# Mutations in a minibinder against a Bacteroidota response regulator receiver domain-containing protein

The target was a response regulator receiver domain-containing protein from Bacteroidota.

Target sequence: METISTPLQKRQALEPLHVLLIGNNPIDMGKVLDKLHQVRSQKMDTEIAFDLKSILERLIRFRPNFILIDDNIGKRELLETVNELSTHNKTKDIPITVLKNSNYHEALASGSILDYLLKQNLSAEDLYNTIKNSLRFRRTQLYLYQAYKKRKKQLMEYMQ

Starting binder sequence: SEARRQALKQILKDLQALLAKVRAFKQFTQNYIAGIKRQLAATSDGYKREVLRLRIEKYENQLQKTINLEALVIQAIREAKAAIAS

The predicted pose of the binder on its target:
């Protein structure tokens, strides 16, 4: 019954969120930023990028640890952007959440999307819980896998 | 080898502790998915239902990754026990 305890669960109060928000409509992006800034319990820096070129420019100075993509950029651009972020050295391990429009179906080939939020009636609480849970699951899975790799390597050294 | 045998016994102990952690995370993920399924069952809005279904699918993929890791750790435990016995 015990929940898994992680540093993030204890709120070690030291890791600010650096959210990269990707979308093509400044009014919609402003509304999402307003929701992000309502998250009073977490220090947060945000940057907005409108296309792949501006994403790469932001990555020079901004080190995101969470990515939000508005699916209104279009299905083709969404797939291209997720694919590029999933393969880029600086972003391949960063959780991606898609802000889904109510009328779109997504045919995504990438496993890098960890969650979805309905853009209509987006709440600050849902946004924060999505970010928190995405980071918790990603960090825990990576930690456990790296622990396995370490022990397997040690074992192999004694089996030669 | 007594030094080799003692090192292998420590690796086995560490793998057994890791298995417990992997199983705890597996159970946590299963419970999390069950919670989302309860939300889906209680939700009538078609758009919210679609988002919940997508979320379930993604966390079921995460669960499968954890199940695969569990199997890898179990196999490493078997290998460590066999190496200690030889």
């Amino acid at each position: 019954m015990e929940t898994i305890s992680t540093p993030l669960q204890k709120r070690q109060a030291l890791e600010p969120l650096h959210v990269l928000l990707i979308g093509n409509n400044p009014i919609d992006m402003g509304k999402v930023l307003d929701k992000l800034h309502q998250v009073r319990s977490q220090k947060m820096d945000t940057e907005i990028a409108f296309d792949l070129k501006s994403i790469l420019e932001r990555l020079i100075r901004f080190r995101p640890n969470f990515i939000l993509i508005d699916d209104n950029i279009g299905k083709r651009e969404l797939l291209e952007t997720v694919n590029e972020l999933s393969t880029h050295n600086k972003t391949k391990d960063i959780p991606i959440t898609v802000l889904k429009n109510s009328n779109y179906h997504e045919a995504l080939a990438s496993g890098s999307i960890l969650d979805y939020l309905l853009k209509q009636n987006l709440s600050a609480e849902d946004l924060y819980n999505t970010i928190k849970n995405s980071l918790r699951f990603r960090r825990t899975q990576l930690y456990l896998y790296q622990a396995y790799k370490k022990r397997k390597k040690q074992l192999m050294e004694y089996m030669q | 080898s007594e030094a080799r045998r003692q090192a292998l016994k420590q690796i086995l102990k560490d793998l057994q502790a890791l298995l417990a952690k992997v199983r705890a995370f597996k159970q946590f993920t299963q419970n999390y998915i069950a919670g989302i399924k309860r939300q889906l069952a209680a939700t009538s809005d078609g758009y919210k239902r679609e988002v919940l279904r997508l979320r379930i699918e993604k966390y079921e993929n995460q669960l499968q990754k954890t199940i695969n890791l569990e199997a890898l750790v179990i196999q490493a435990i078997r290998e460590a026990k066999a190496a200690i016995a030889s």

All structures and binding outcomes described here were computed predictions, and none was measured experimentally.

## L8->I

In the starting binder, which served as the first baseline, L8 of helix 1 lay against target Y158. Changing it to isoleucine left predicted binding about the same. I8 met the same ring, suggesting that either aliphatic shape suited this spot. The baseline was retained.

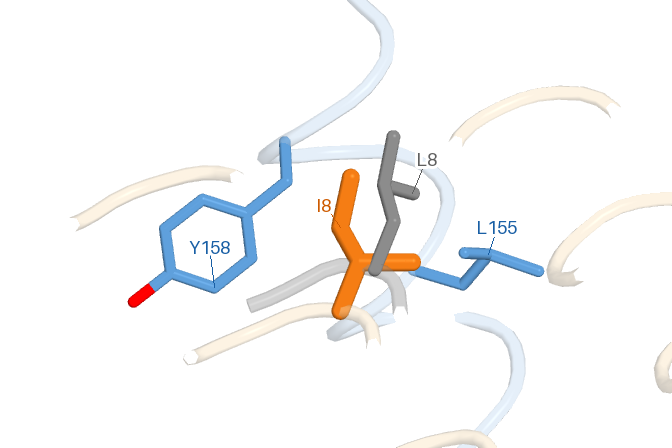
Binder L8->I beside target L155 and Y158, with the old side chain in gray, the new one in orange and target residues in blue. Here and below, any dashes link polar atoms that lie close in one sampled model; some don't hold up in repeat predictions, and the text doesn't count them.

## Y59->E

Binder Y59, in helix 2, hydrogen-bonded to target D115 and touched target F137. The glutamate candidate came out level in the prediction and was not adopted. E59 lost both interactions and put a negative charge near D115, while binder K58 shifted toward that aspartate, possibly offsetting the repulsion.

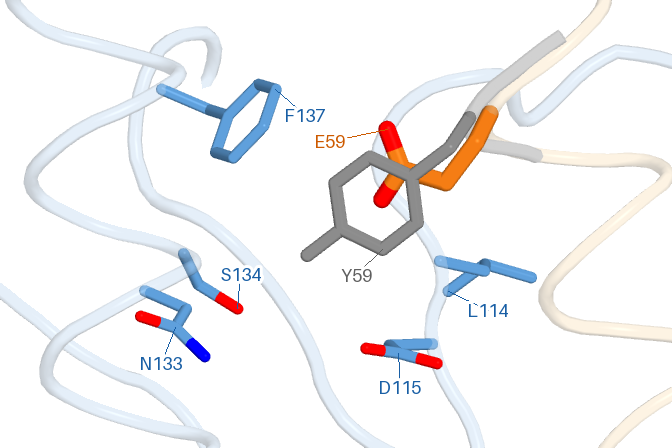
Binder Y59->E with target L114, D115, N133, S134 and F137.

## R55->A

Binder R55, in helix 2, formed a salt bridge with target D115 and a hydrogen bond to the backbone of target Y116. Truncation to alanine had little effect on expected affinity. A55 made no lasting contact, but binder K58 took over the salt bridge, which may have covered the loss. R55 stayed.

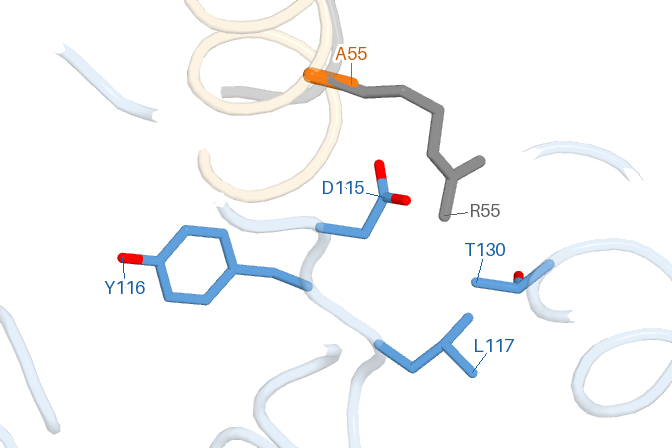
Binder R55->A with target D115, Y116, L117 and T130.

## T66->L

Leucine replaced binder T66, a helix 2 residue hydrogen-bonded to target Q141. Predicted binding was essentially unchanged, and threonine was kept. L66 could not form that bond and only grazed target L144, so the bond appeared to be dispensable.

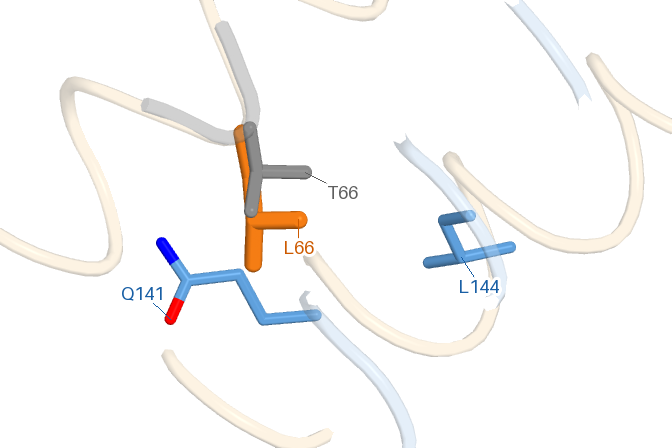
Binder T66->L near target Q141 and L144.

## Q62->T

Binder Q62, in helix 2, lightly brushed target L114 and Q141. With threonine there, the candidate tied with the baseline in the prediction and was set aside. T62 made only marginal contact with target F137 and Q141, probably exchanging one small contribution for another.

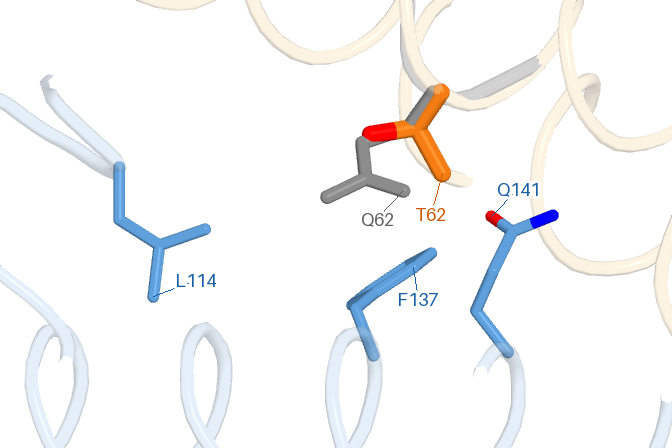
Binder Q62->T near target L114, F137 and Q141.

## F28->Q and E79->L

Binder F28, in helix 1, rested on target R136 and F137, while binder E79, in helix 2, formed a salt bridge with target K152 and touched target M159. Mutating them to glutamine and leucine, respectively, was predicted to neither strengthen nor weaken binding. Q28 contacted target I4 and hydrogen-bonded to its backbone, and L79 scarcely reached target K152 and L155. Gains and losses may have cancelled, or both may have been minor. Neither mutation was kept.

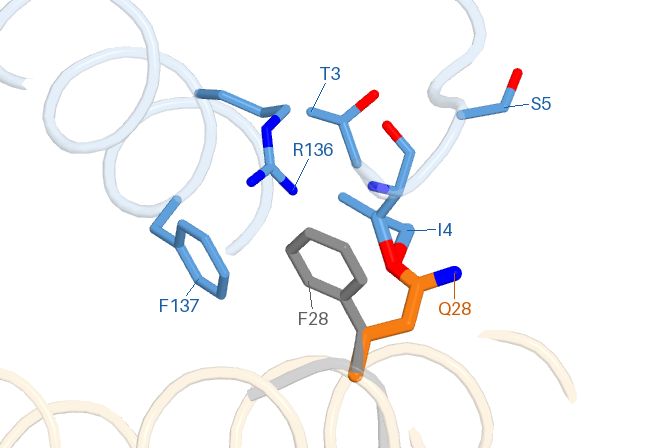
Binder F28->Q with target T3, I4, S5, R136 and F137.

## Y32->I

Binder Y32, in helix 1, hydrogen-bonded to target N133 and lay against both that residue and target F137. The isoleucine candidate came out ahead in the prediction and became the baseline.

I32 touched only F137. Elsewhere, binder Q62 gained contact with that ring as binder F28 left it, and the backbone of binder K65 formed a hydrogen bond with target Y145. A smaller hydrophobic side chain may have let the helices settle more favorably around F137, outweighing the lost bond to N133.

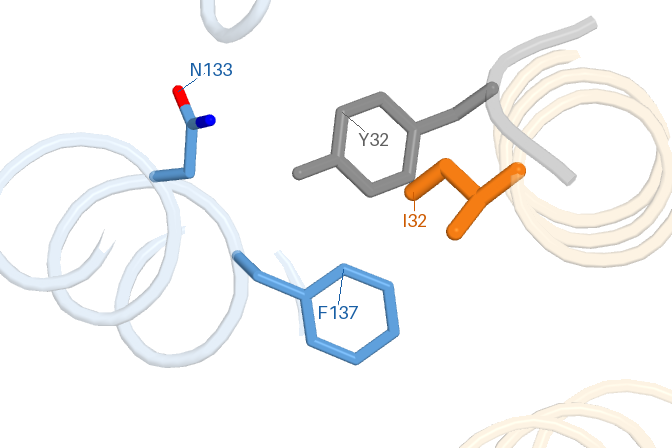
Binder Y32->I beside target N133 and F137.

## F25->I

Binder F25, in helix 1, spanned F137, T140, Q141 and L144 on a target helix. Substituting isoleucine was predicted to weaken binding, so F25 remained. I25 still touched target T140 and L144 but no longer reached F137 or Q141. The shorter, branched side chain probably could not cover the surface occupied by the flat ring.

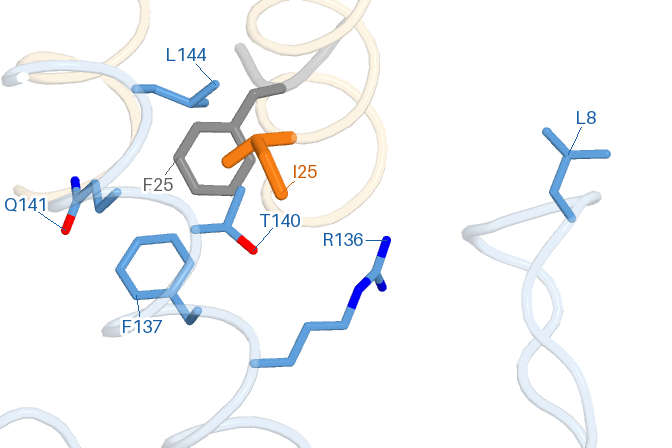
Binder F25->I with target F137, T140, Q141 and L144.

## Y47->I

In the baseline, binder Y47 of helix 2 contacted target loop residues S102 and N103 and hydrogen-bonded to the S102 backbone. Expected affinity held steady with isoleucine. I47 lay against target S102 and L118, so nonpolar packing may have made up for the missing bond. The mutation was not carried forward.

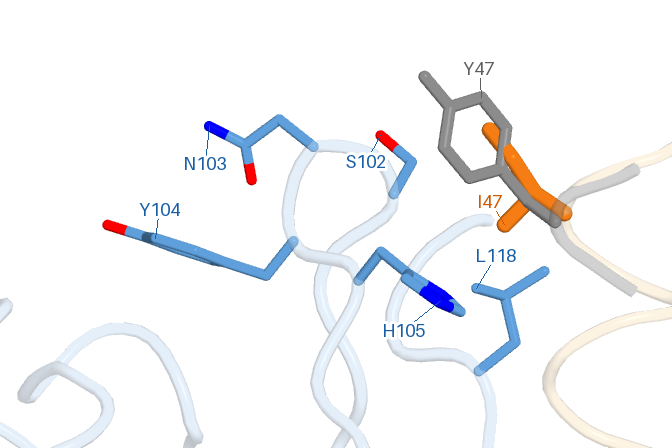
Binder Y47->I with target S102, N103, Y104, H105 and L118.

## V51->F

Binder V51, in helix 2, sat against target strand residues K100, Y116 and L118. Enlarging it to phenylalanine made no clear difference to predicted binding, and valine stayed. F51 touched target Y116, L117 and L118, suggesting that this surface had room for a ring but gained little from it.

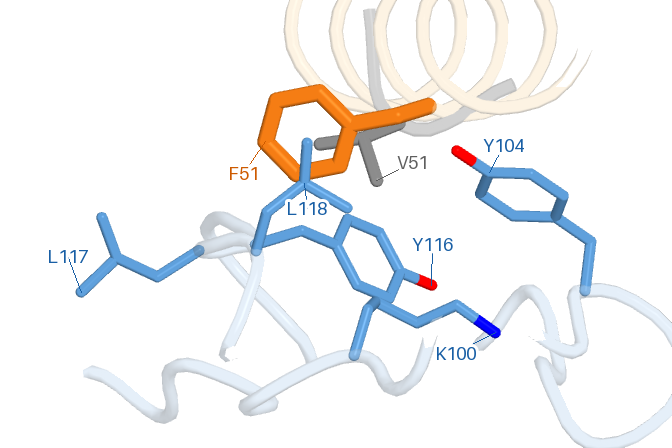
Binder V51->F with target K100, Y104, Y116, L117 and L118.

## A80->V

Valine replaced binder A80, which touched target L155 from late in helix 2. The prediction placed this candidate alongside the baseline, which was retained. V80 met the same leucine, and its extra bulk apparently found no new partner.

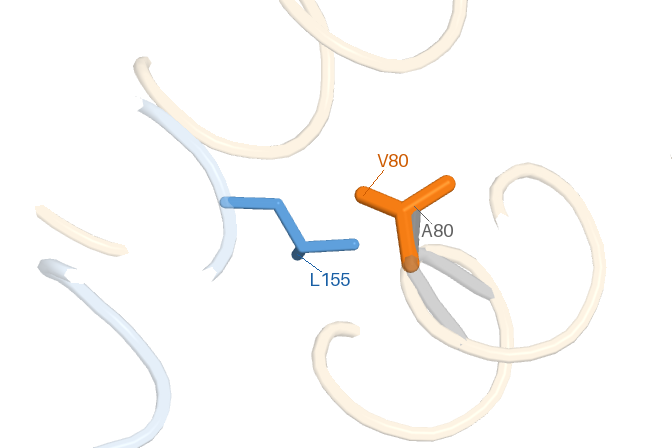
Binder A80->V beside target L155.

## I11->H and Y59->F

This candidate put histidine at binder I11, which contacted target Q154, L155 and Y158 from helix 1, and phenylalanine at binder Y59, which in this baseline touched only target F137. Predicted binding was stronger, and both mutations entered the baseline.

H11 retained target Q154 and Y158 but lost L155, while F59 lay against target D115 and F137. Histidine may have suited its polar and aromatic neighbors, and the Y59 hydroxyl, no longer bonded to D115, may have been expendable. Neither mutation was tested alone, so the gain could not be assigned to either.

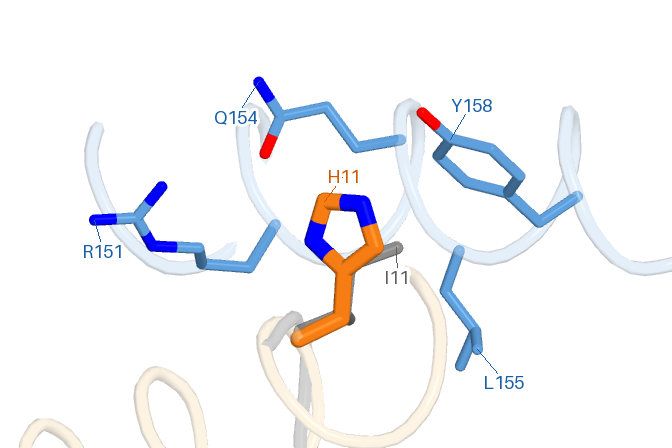
Binder I11->H with target R151, Q154, L155 and Y158.

## F25->L and V51->A

Binder F25, facing target F137, T140, Q141 and L144, became leucine, and binder V51, facing target K100, Y116 and L118, became alanine. The pair was expected to reduce affinity and was dropped.

L25 kept the same partners, whereas A51 only skimmed target K100 and L118. Binder I32 and F59 both lost target F137, and binder K21 lost its hydrogen bond to target Y143. Smaller side chains may have loosened the fit on both the target helix and the strands, although their separate effects were unresolved.

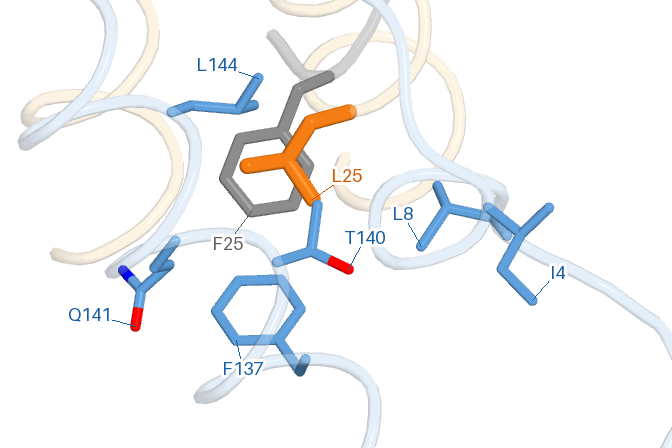
Binder F25->L with target F137, T140, Q141 and L144.

## D14->E

Binder D14, in helix 1, formed a salt bridge with target R151. Lengthening it to glutamate gave comparable predicted binding. E14 preserved the pairing, suggesting that either acid could reach the flexible arginine. The baseline kept D14.

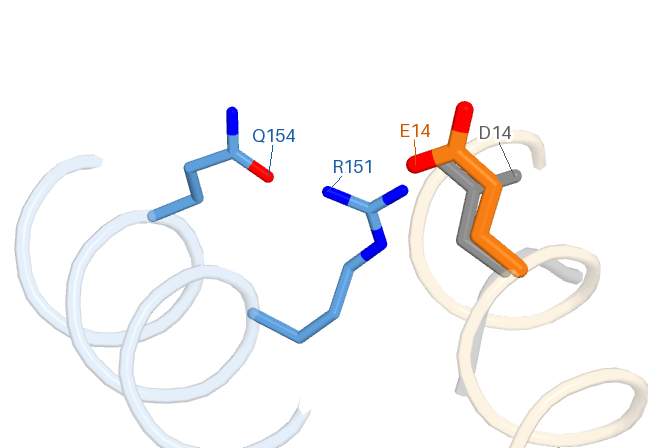
Binder D14->E near target R151 and Q154.

## K58->A

Binder K58, in helix 2, hydrogen-bonded to the backbone of target S110 and contacted target I113 and Y116. Shortening it to alanine was expected to enhance affinity, and this candidate became the baseline.

A58 made only glancing contact with target I113, L114 and Y116. Along the same helix, however, binder Y47, V51 and E57 gained contacts with target L118, L117 and A109, respectively. Removing a long, charged side chain may have allowed helix 2 to fit more closely against the target loop and strand.

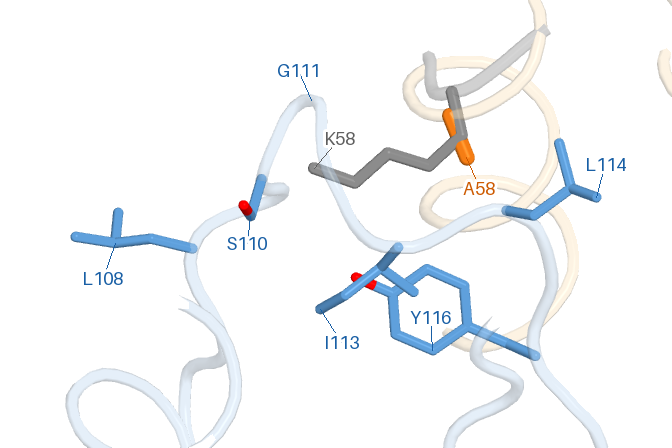
Binder K58->A with target L108, S110, G111, I113, L114 and Y116.

## Y47->S

Serine replaced binder Y47, which now rested on target S102 and L118. The candidate was on a par with the baseline in the prediction and was not adopted. S47 kept both partners and hydrogen-bonded to the S102 backbone. As with isoleucine, the result suggested that this position did not need a ring.

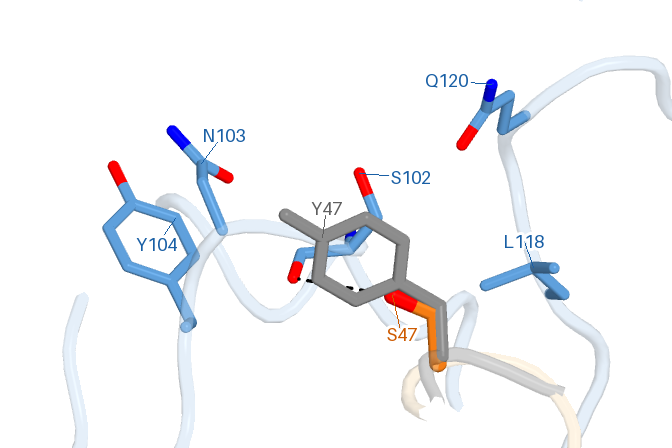
Binder Y47->S with target S102, N103, Y104, L118 and Q120.

## Y32->I, I11->H, Y59->F and K58->A combined

The best design overall carried these four mutations and came out far ahead of the starting binder in the prediction, with a confidently modelled interface.

Final binder sequence: SEARRQALKQHLKDLQALLAKVRAFKQFTQNIIAGIKRQLAATSDGYKREVLRLRIEAFENQLQKTINLEALVIQAIREAKAAIAS

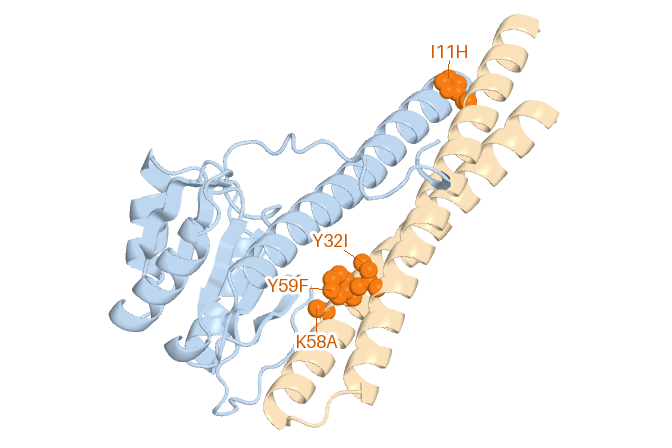
The final complex, with the target in pale blue, the binder in pale orange and side chains that differ from the start as orange spheres.

The predictions favored a largely hydrophobic binder face along the target helix from F137 to M159. Binder F25 was preferred over isoleucine, and it surrounded target F137 together with a compact aliphatic I32 and an aromatic F59. Binder L18, V22, L69, L72 and V73 covered the area around target L144 and Y148, although they were never varied. Farther along, the models accepted either leucine or isoleucine at binder position 8 against target Y158, and either acid at position 14 opposite target R151. Binder H11 and F59 were supported only as a pair.

At the target strands and adjoining loop, the predictions favored alanine over lysine at binder position 58, accepted valine or phenylalanine at 51, and tolerated varied side chains at 47. They argued against replacing the ring at binder position 25 with isoleucine, shrinking 25 and 51 together, or keeping a large side chain at 32 or 58 merely for its hydrogen bond.